An arginine on a β-strand, with small and nonpolar residues nearby, marks the site on the sulfate adenylyltransferase subunit 1 domain protein of Mycobacteroides abscessus that this antibody Fv addresses. All structures and binding effects described here come from computation rather than measurement.

Target sequence: MDASRGDLIASLDVPDPVSELDGTVCWLADKPLKAGARLLLKHGTRTVPAIIGALVERFDEQNLSADPAPESLELNDIGQISIRLAEAISVDEYVDDRTAGSFLLIDPSSGNTLAAGLVGNALRAVELNRA

Starting Fv, numbered sequentially along each chain: VH: EVQLVQSGAEVKKPGASVKVSCKASGYTFEDDDIYWVRQAPGQGLEWIGEIKPDYGYTNFNEKFKSRATLTVDTSTSTAYLELSSLRSEDTAVYYCARDGIFDYWGQGTLVTVSS VL: DIQMTQSPSSLSASVGDRVTITCKASQNTKYENAWFQQKPGKAPKGLIYSATRLQSGVPSRFSGSGSGTDFTLTISSLQPEDFATYYCQQININSDTFGQGTKVEIK

Modelled complex:
Amino acid sequence: MDASRGDLIASLDVPDPVSELDGTVCWLADKPLKAGARLLLKHGTRTVPAIIGALVERFDEQNLSADPAPESLELNDIGQISIRLAEAISVDEYVDDRTAGSFLLIDPSSGNTLAAGLVGNALRAVELNRA
Amino acid sequence: EVQLVQSGAEVKKPGASVKVSCKASGYTFEDDDIYWVRQAPGQGLEWIGEIKPDYGYTNFNEKFKSRATLTVDTSTSTAYLELSSLRSEDTAVYYCARDGIFDYWGQGTLVTVSS
Amino acid sequence: DIQMTQSPSSLSASVGDRVTITCKASQNTKYENAWFQQKPGKAPKGLIYSATRLQSGVPSRFSGSGSGTDFTLTISSLQPEDFATYYCQQININSDTFGQGTKVEIK
């Protein structure tokens, strides 16, 4: 088994672009985020229309725990969400590539940034590292 | 309690316009989008469009884009649908609903277009 | 351009039956899927969003499943108040599409 050959094969196995992703977001707007919200996702130079499919968890900073299935994310809340995209994009999880794993949520009406996001589940990554 | 209360039934002639109101209560009006859906007699549901009350952003089903206007009055927590150039096939019950998962619906407004 | 086809268009069932309604999208995409209940003369009522998540106040006998092109609403034990028409919805970024409806009638 040749490690250099395996490395080349692994580098050629770029993940297929996705039209659905999970992300950890910090909500930066006064208007609460709710499921079904229609907004824009910016990743690198790409800006694509997006729908928020579900609010999966809201992080409780005081207890390092999560509130499951919150009704909303409020200003400064950190939460896990699912996102559907109008166009497929290639992403990596943030823990694997900080640049390729970051995104913004943008208000299509005002152009304002609504959230900063990290692809994957940063909340679960924190919990695993505490062990 | 979240409520969406719509204006009463309307009877219109072809070529006229109708304006349906949807008054919201029980939540912060600017926080959630308002969606409009209609249902012709004996038919399924048809999405008309949405409005984001905080900045007035609208998005429409292409079928209605040239004839429909969505507005809000945040001081009265009321959303409006205006549909112009009415035709007999616009006869339907018109509903407003709150947010992208349609968690609360108005009671519906029957608009009848007849000559 | 996504078309939604529900099956069956109608069915007859008895109280206590397990009822399954399917909704098929014309394209294999991961659009947001939802389910609604409507009784005659009433506004629709949301049941399921995000394919599997129960709306607040909806009884646990209702469940949603599926992905890709195929979505299912299941009522595990039909109750008298569940006789209604059911609609699936696929929320598209540029438009929303509803299925044609499935009428559930008492046998």

Initially, light-chain Asp96 forms a salt bridge with that arginine, target Arg38. The heavy chain meets the target loops carrying Lys31, Lys34 and Pro108, while the light chain covers the strand from Pro49 to Ala54 and reaches Glu20 and Arg84. Each mutant is built on and compared with the incumbent, the best design so far.

Introduced together, heavy-chain tyrosine 55 to asparagine and light-chain isoleucine 93 to valine improve predicted binding. Asn55, in CDR-H2, keeps the tyrosine's contact with target Ser109, gives up Ser110 and adds a hydrogen bond to Asp107. Val93, in CDR-L3, covers the same target residues as isoleucine: Pro49, Ala50, Ile51 and Ala86. The new hydrogen bond is a plausible cause, although neither mutation is tested alone. This mutant becomes the incumbent.

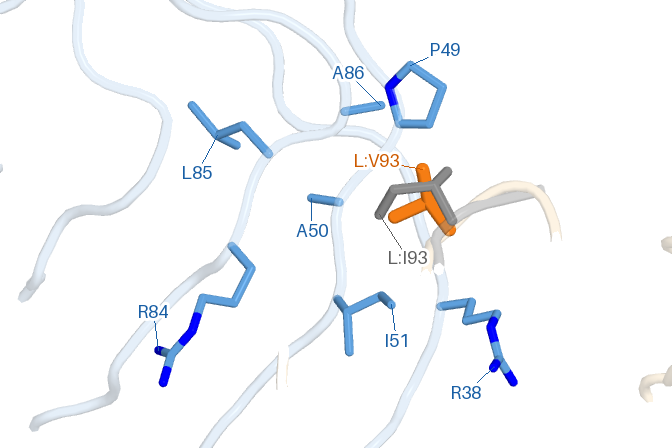
Light-chain isoleucine 93 to valine near target Pro49, Ala50, Ile51 and Ala86, with the old side chain gray, the new one orange and target residues blue. The close-ups each come from a single predicted structure, whose polar contacts are dashed; some don't hold up in repeat predictions, and the text doesn't count them.

The mutant combining heavy-chain aspartate 31 to tyrosine with aspartate 54 to glycine is predicted to perform far worse than the incumbent. Tyr31 adds target Lys31 to the existing Pro32 contact, but Gly54 cannot make the aspartate's salt bridge to Lys31, and heavy-chain Asn55 switches its hydrogen bond from target Asp107 to Ser109. Aromatic packing seems a poor substitute for these polar interactions.

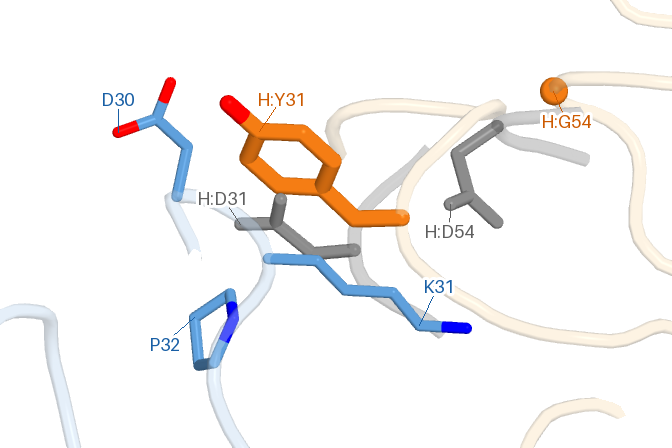
Heavy-chain aspartate 31 to tyrosine and aspartate 54 to glycine beside target Lys31 and Pro32.

Heavy-chain aspartate 32 to tyrosine with light-chain arginine 53 to tyrosine produces about equivalent predicted binding. The tyrosines still lie against target Lys34 and Ala54, respectively, but lose a salt bridge to Lys34 and a hydrogen bond to the Leu55 backbone. Relief of repulsion elsewhere, including between heavy-chain Arg98 and target Lys34, may compensate. The incumbent stays.

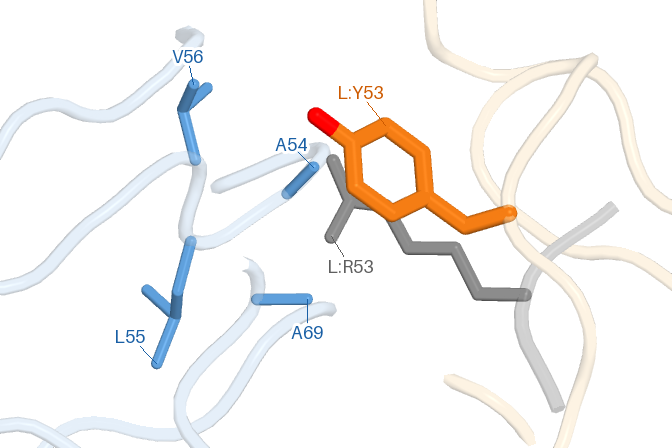
Light-chain arginine 53 to tyrosine near target Ala54, Leu55 and Ala69.

Given light-chain asparagine 92 to aspartate, binding is expected to be essentially unaltered. The asparagine only grazes target Arg38 and Ile51, and the aspartate grazes Arg38 without forming a salt bridge. A charge without a close partner apparently adds little, and it is not kept.

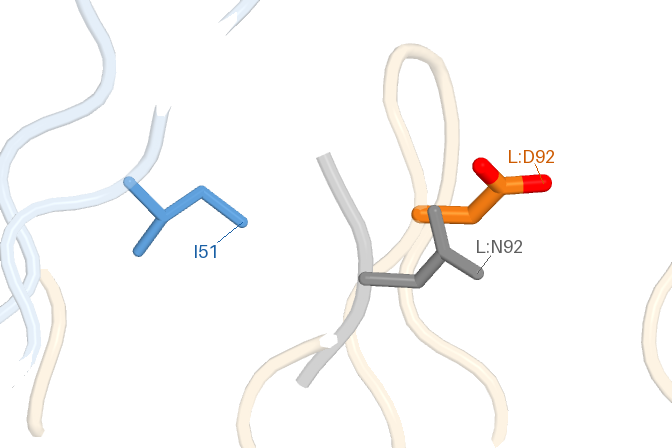
Light-chain asparagine 92 to aspartate beside target Ile51.

The mutant with heavy-chain aspartate 33 to asparagine and lysine 52 to glycine is predicted to bind far more weakly. Neutralizing Asp33 removes a salt bridge to target Lys31. Lys52, although near that like charge, hydrogen-bonds to the target Arg38 backbone and rests on Pro108, and glycine does neither. Both losses could contribute.

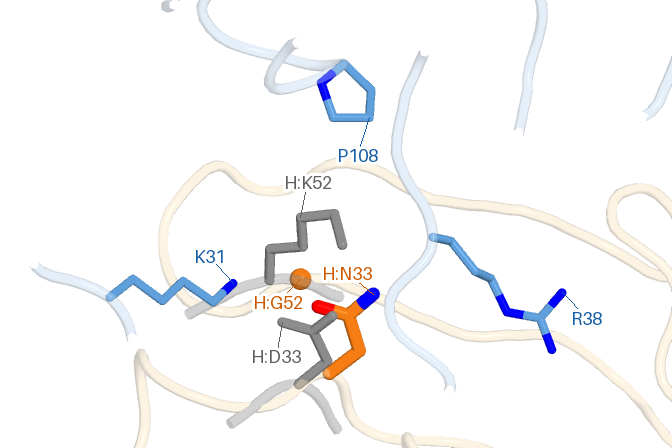
Heavy-chain aspartate 33 to asparagine and lysine 52 to glycine with target Lys31, Arg38 and Pro108.

Heavy-chain tyrosine 57 to arginine with isoleucine 101 to threonine severely impairs predicted binding. In the incumbent, Tyr57 covers target Pro108 and Ser109, and Ile101, in CDR-H3, sits on Ala35. The mutant cannot be placed reliably on the target, so its contacts are unknown, but both packing side chains have become more polar.

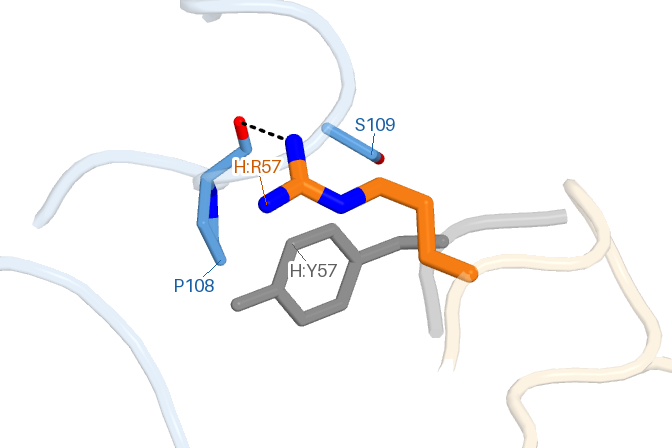
Heavy-chain tyrosine 57 to arginine beside target Pro108 and Ser109.

Light-chain threonine 29 to valine with glutamate 32 to lysine gives a mutant expected to perform far below the incumbent. Again the binding orientation is uncertain. Thr29 has no persistent target contact, whereas Glu32 lies on target Gly53 and pairs with Arg84 in the starting design. A lysine near that arginine is therefore the likelier problem.

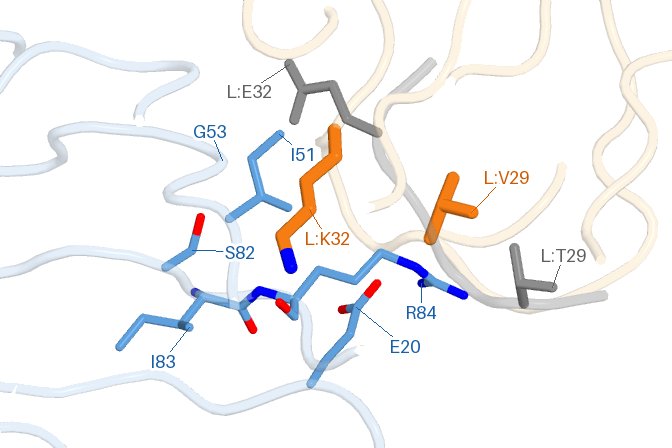
Light-chain threonine 29 to valine and glutamate 32 to lysine near target Glu20, Gly53 and Arg84.

Light-chain tyrosine 49 to phenylalanine produces looser predicted binding. This framework tyrosine presses against target Ala35, while phenylalanine only brushes Ala35 and Gly53. Since the hydroxyl is the sole difference, it probably extends the contact or helps position the ring.

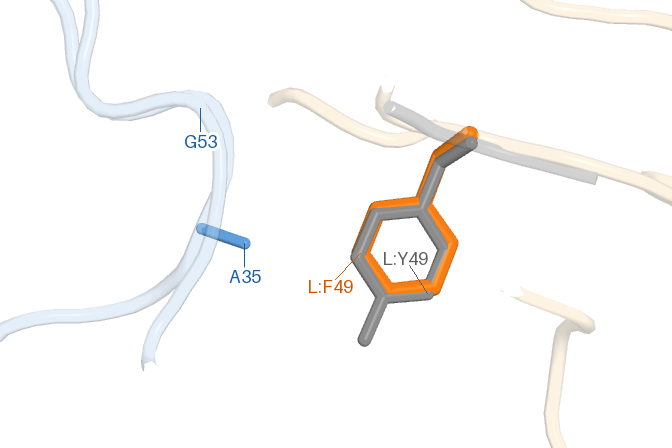
Light-chain tyrosine 49 to phenylalanine beside target Ala35 and Gly53.

Given heavy-chain lysine 52 to glycine and phenylalanine 102 to leucine, the model expects diminished binding. Neither residue at 102 touches the target consistently, while Gly52 again forfeits the contacts with target Arg38 and Pro108. Both Gly52 mutants thus point to the lysine's value, though an indirect effect of Leu102 remains possible.

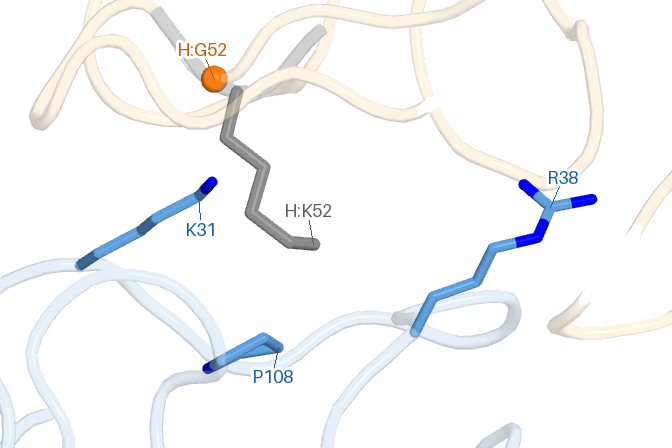
Heavy-chain lysine 52 to glycine with target Lys31, Arg38 and Pro108.

The heavy-chain glutamate 50 to serine mutant binds more weakly in the prediction. Glutamate lies against target Arg38, which the shorter, neutral serine scarcely reaches. This single mutation suggests that the arginine prefers a long, acidic neighbor.

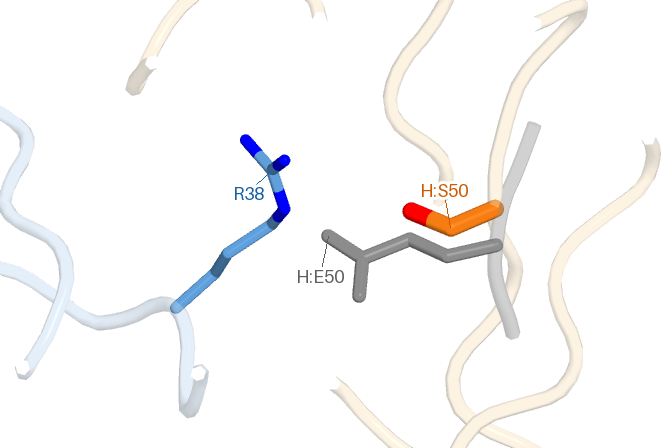
Heavy-chain glutamate 50 to serine beside target Arg38.

Light-chain glutamate 32 to leucine improves predicted binding. Where the incumbent's glutamate rests only on target Gly53, leucine also packs against Ile51 and Arg84, and the adjacent light-chain Tyr31 settles onto target Gly53 and Ser82. This spot appears to favor nonpolar bulk over either charge, despite the nearby arginine. Leu32 is carried forward.

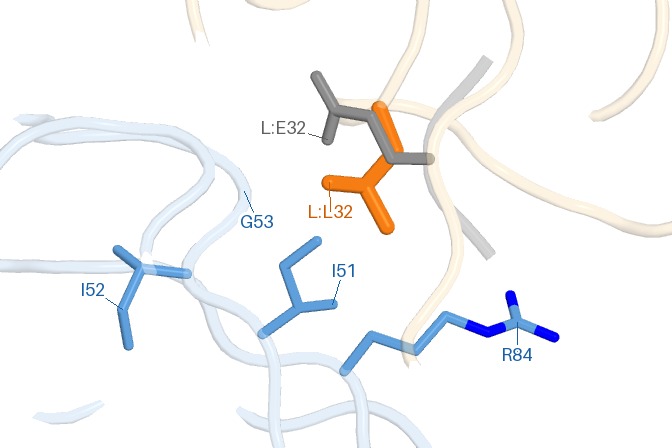
Light-chain glutamate 32 to leucine with target Ile51, Gly53 and Arg84.

The mutant with light-chain threonine 29 to alanine and isoleucine 91 to lysine is predicted to outperform the incumbent. Position 29 remains marginal to target Glu20 and Arg84. Lys91 preserves the packing on target Ile51 but brings a positive charge near Arg38, so the contacts do not explain the gain. Both mutations are retained.

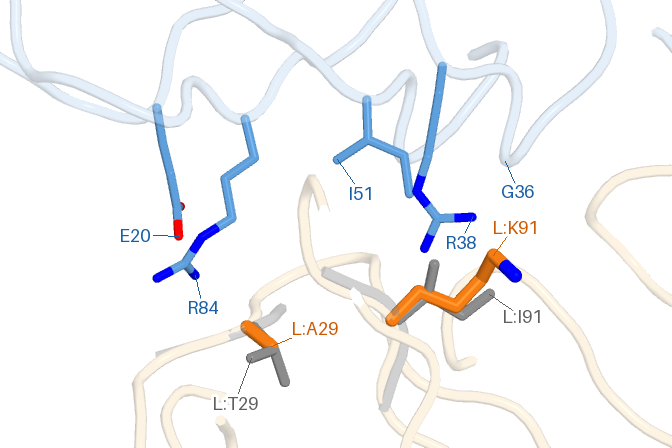
Light-chain threonine 29 to alanine and isoleucine 91 to lysine near target Glu20, Arg38, Ile51 and Arg84.

Heavy-chain glycine 100 to serine with light-chain aspartate 96 to serine loosens predicted binding. Glycine hardly meets target Ala35 and Gly36, whereas Ser100 hydrogen-bonds to the Ala35 backbone and packs against Gly36. Ser96, however, loses the salt bridge to target Arg38, which may outweigh those additions.

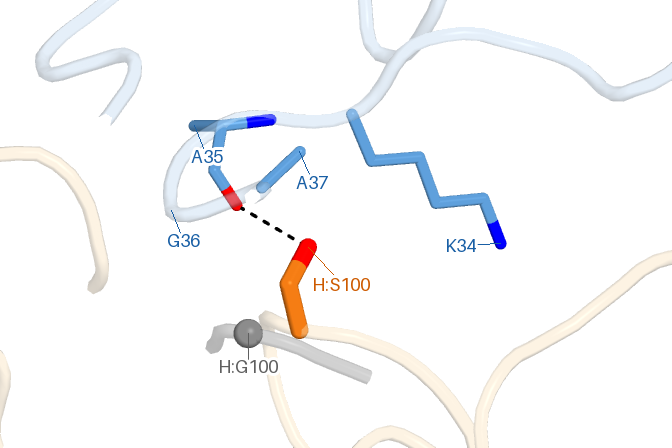
Heavy-chain glycine 100 to serine beside target Ala35 and Gly36.

Given heavy-chain tyrosine 35 to aspartate and light-chain lysine 30 to arginine, expected binding is little changed. Asp35 gives up the tyrosine's faint contact with target Gly36 and Arg38. Arg30, in CDR-L1, forms a salt bridge with target Asp22, where lysine only skims Glu20. The effects may cancel, and the incumbent stands.

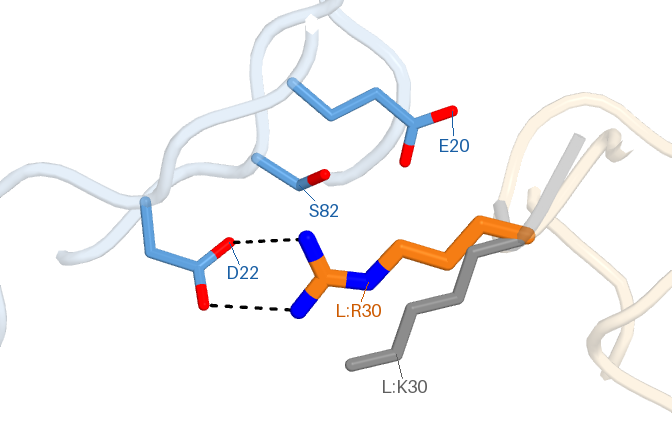
Light-chain lysine 30 to arginine near target Glu20, Asp22 and Ser82.

The mutant pairing heavy-chain tyrosine 57 to tryptophan with light-chain lysine 30 to arginine is predicted to bind more strongly. The larger ring retains target Pro108 and Ser109 and extends to Arg38. Arg30 now bridges target Glu20 and Asp22 and hydrogen-bonds to Ser82, as suits its broad guanidinium group. Credit cannot be divided between the mutations, and both enter the incumbent.

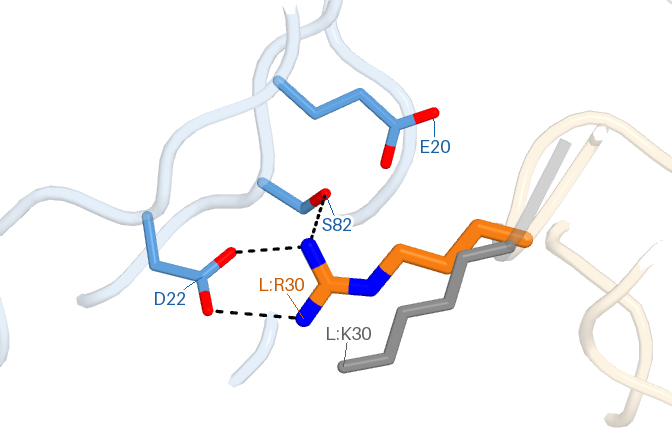
Light-chain lysine 30 to arginine with target Glu20, Asp22 and Ser82.

Heavy-chain glycine 100 to arginine with light-chain asparagine 92 to aspartate impairs predicted binding. Arg100 reaches beyond glycine to touch target Lys34 and form a salt bridge with Glu71. Asp92 keeps the backbone hydrogen bond that Asn92 now makes to target Arg38 and pairs with Arg84, while light-chain Arg30 loses its hydrogen bond to target Ser82. The contacts alone hardly explain the decline, but Asp92 is neutral in an earlier background, which casts suspicion on Arg100.

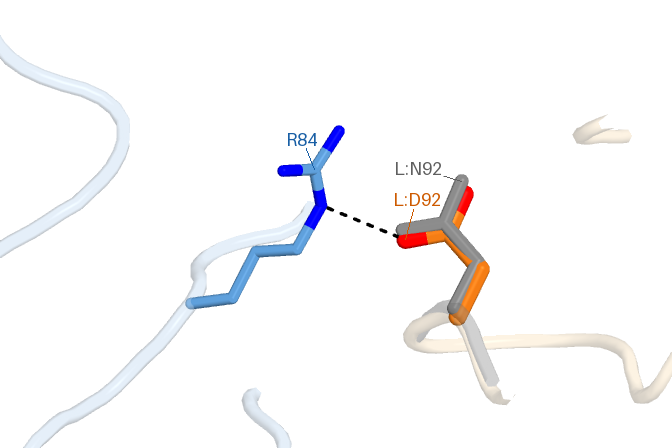
Light-chain asparagine 92 to aspartate beside target Arg84.

The mutant with heavy-chain glycine 100 to leucine and light-chain tyrosine 31 to asparagine is expected to perform far worse than the incumbent. Leu100 gains packing on target Gly36 and Ala37, but Asn31 keeps little of the tyrosine's coverage of Gly53, Ala54 and Ser82. Heavy-chain contacts with target Pro32, Lys34 and the Arg38 backbone also disappear, suggesting that added bulk, the missing ring or both shift the Fv.

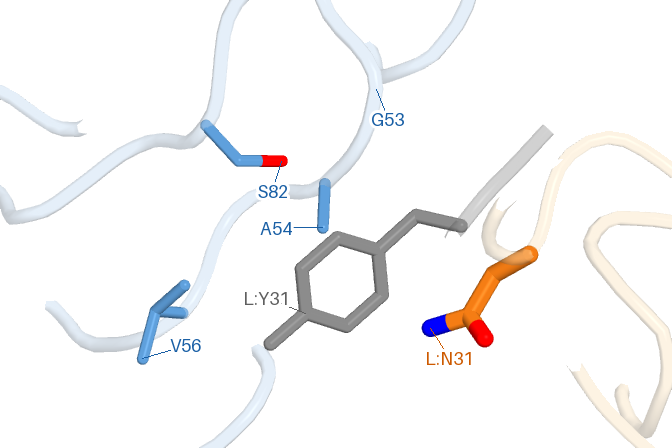
Light-chain tyrosine 31 to asparagine near target Gly53, Ala54 and Ser82.

The best design overall carries heavy-chain Asn55 and Trp57 with light-chain Ala29, Arg30, Leu32, Lys91 and Val93. It is predicted to bind far better than the starting Fv, with a confidently modelled interface.

Final Fv: VH: EVQLVQSGAEVKKPGASVKVSCKASGYTFEDDDIYWVRQAPGQGLEWIGEIKPDNGWTNFNEKFKSRATLTVDTSTSTAYLELSSLRSEDTAVYYCARDGIFDYWGQGTLVTVSS VL: DIQMTQSPSSLSASVGDRVTITCKASQNARYLNAWFQQKPGKAPKGLIYSATRLQSGVPSRFSGSGSGTDFTLTISSLQPEDFATYYCQQKNVNSDTFGQGTKVEIK

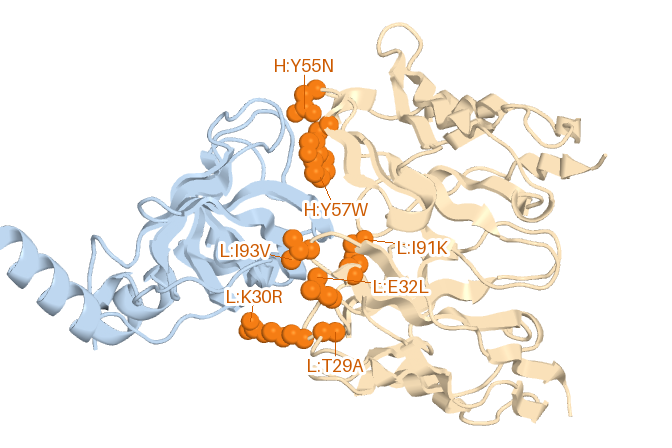
The final complex, with the target pale blue, the Fv pale orange and side chains that differ from the start as orange spheres.

The predictions favor a binder that surrounds target Arg38 with acids at heavy-chain 50 and light-chain 96, a large aromatic at heavy-chain 57 and hydrogen bonds from the CDR-L3 backbone. Heavy-chain Lys52 reaches the backbone of that same arginine. Target Lys31 is best met by heavy-chain Asp33 and Asp54, target Asp107 by a hydrogen-bonding side chain such as heavy-chain Asn55, and target Glu20 and Asp22 by light-chain Arg30. The target strand from Pro49 to Ala54 suits nonpolar packing from light-chain Tyr31, Leu32 and Val93, while target Ala35 suits light-chain Tyr49 and heavy-chain Ile101.

The predictions disfavor removing the acids facing target Lys31 and Arg38, truncating heavy-chain Lys52, dropping the light-chain Tyr49 hydroxyl, and placing charge at light-chain 32 or heavy-chain 57. Heavy-chain Gly100 is best left alone, since every mutant that enlarges it is predicted to bind more weakly despite new contacts. The preferences for light-chain Leu32 and Tyr49 and heavy-chain Glu50 are the firmest, because single mutations support them.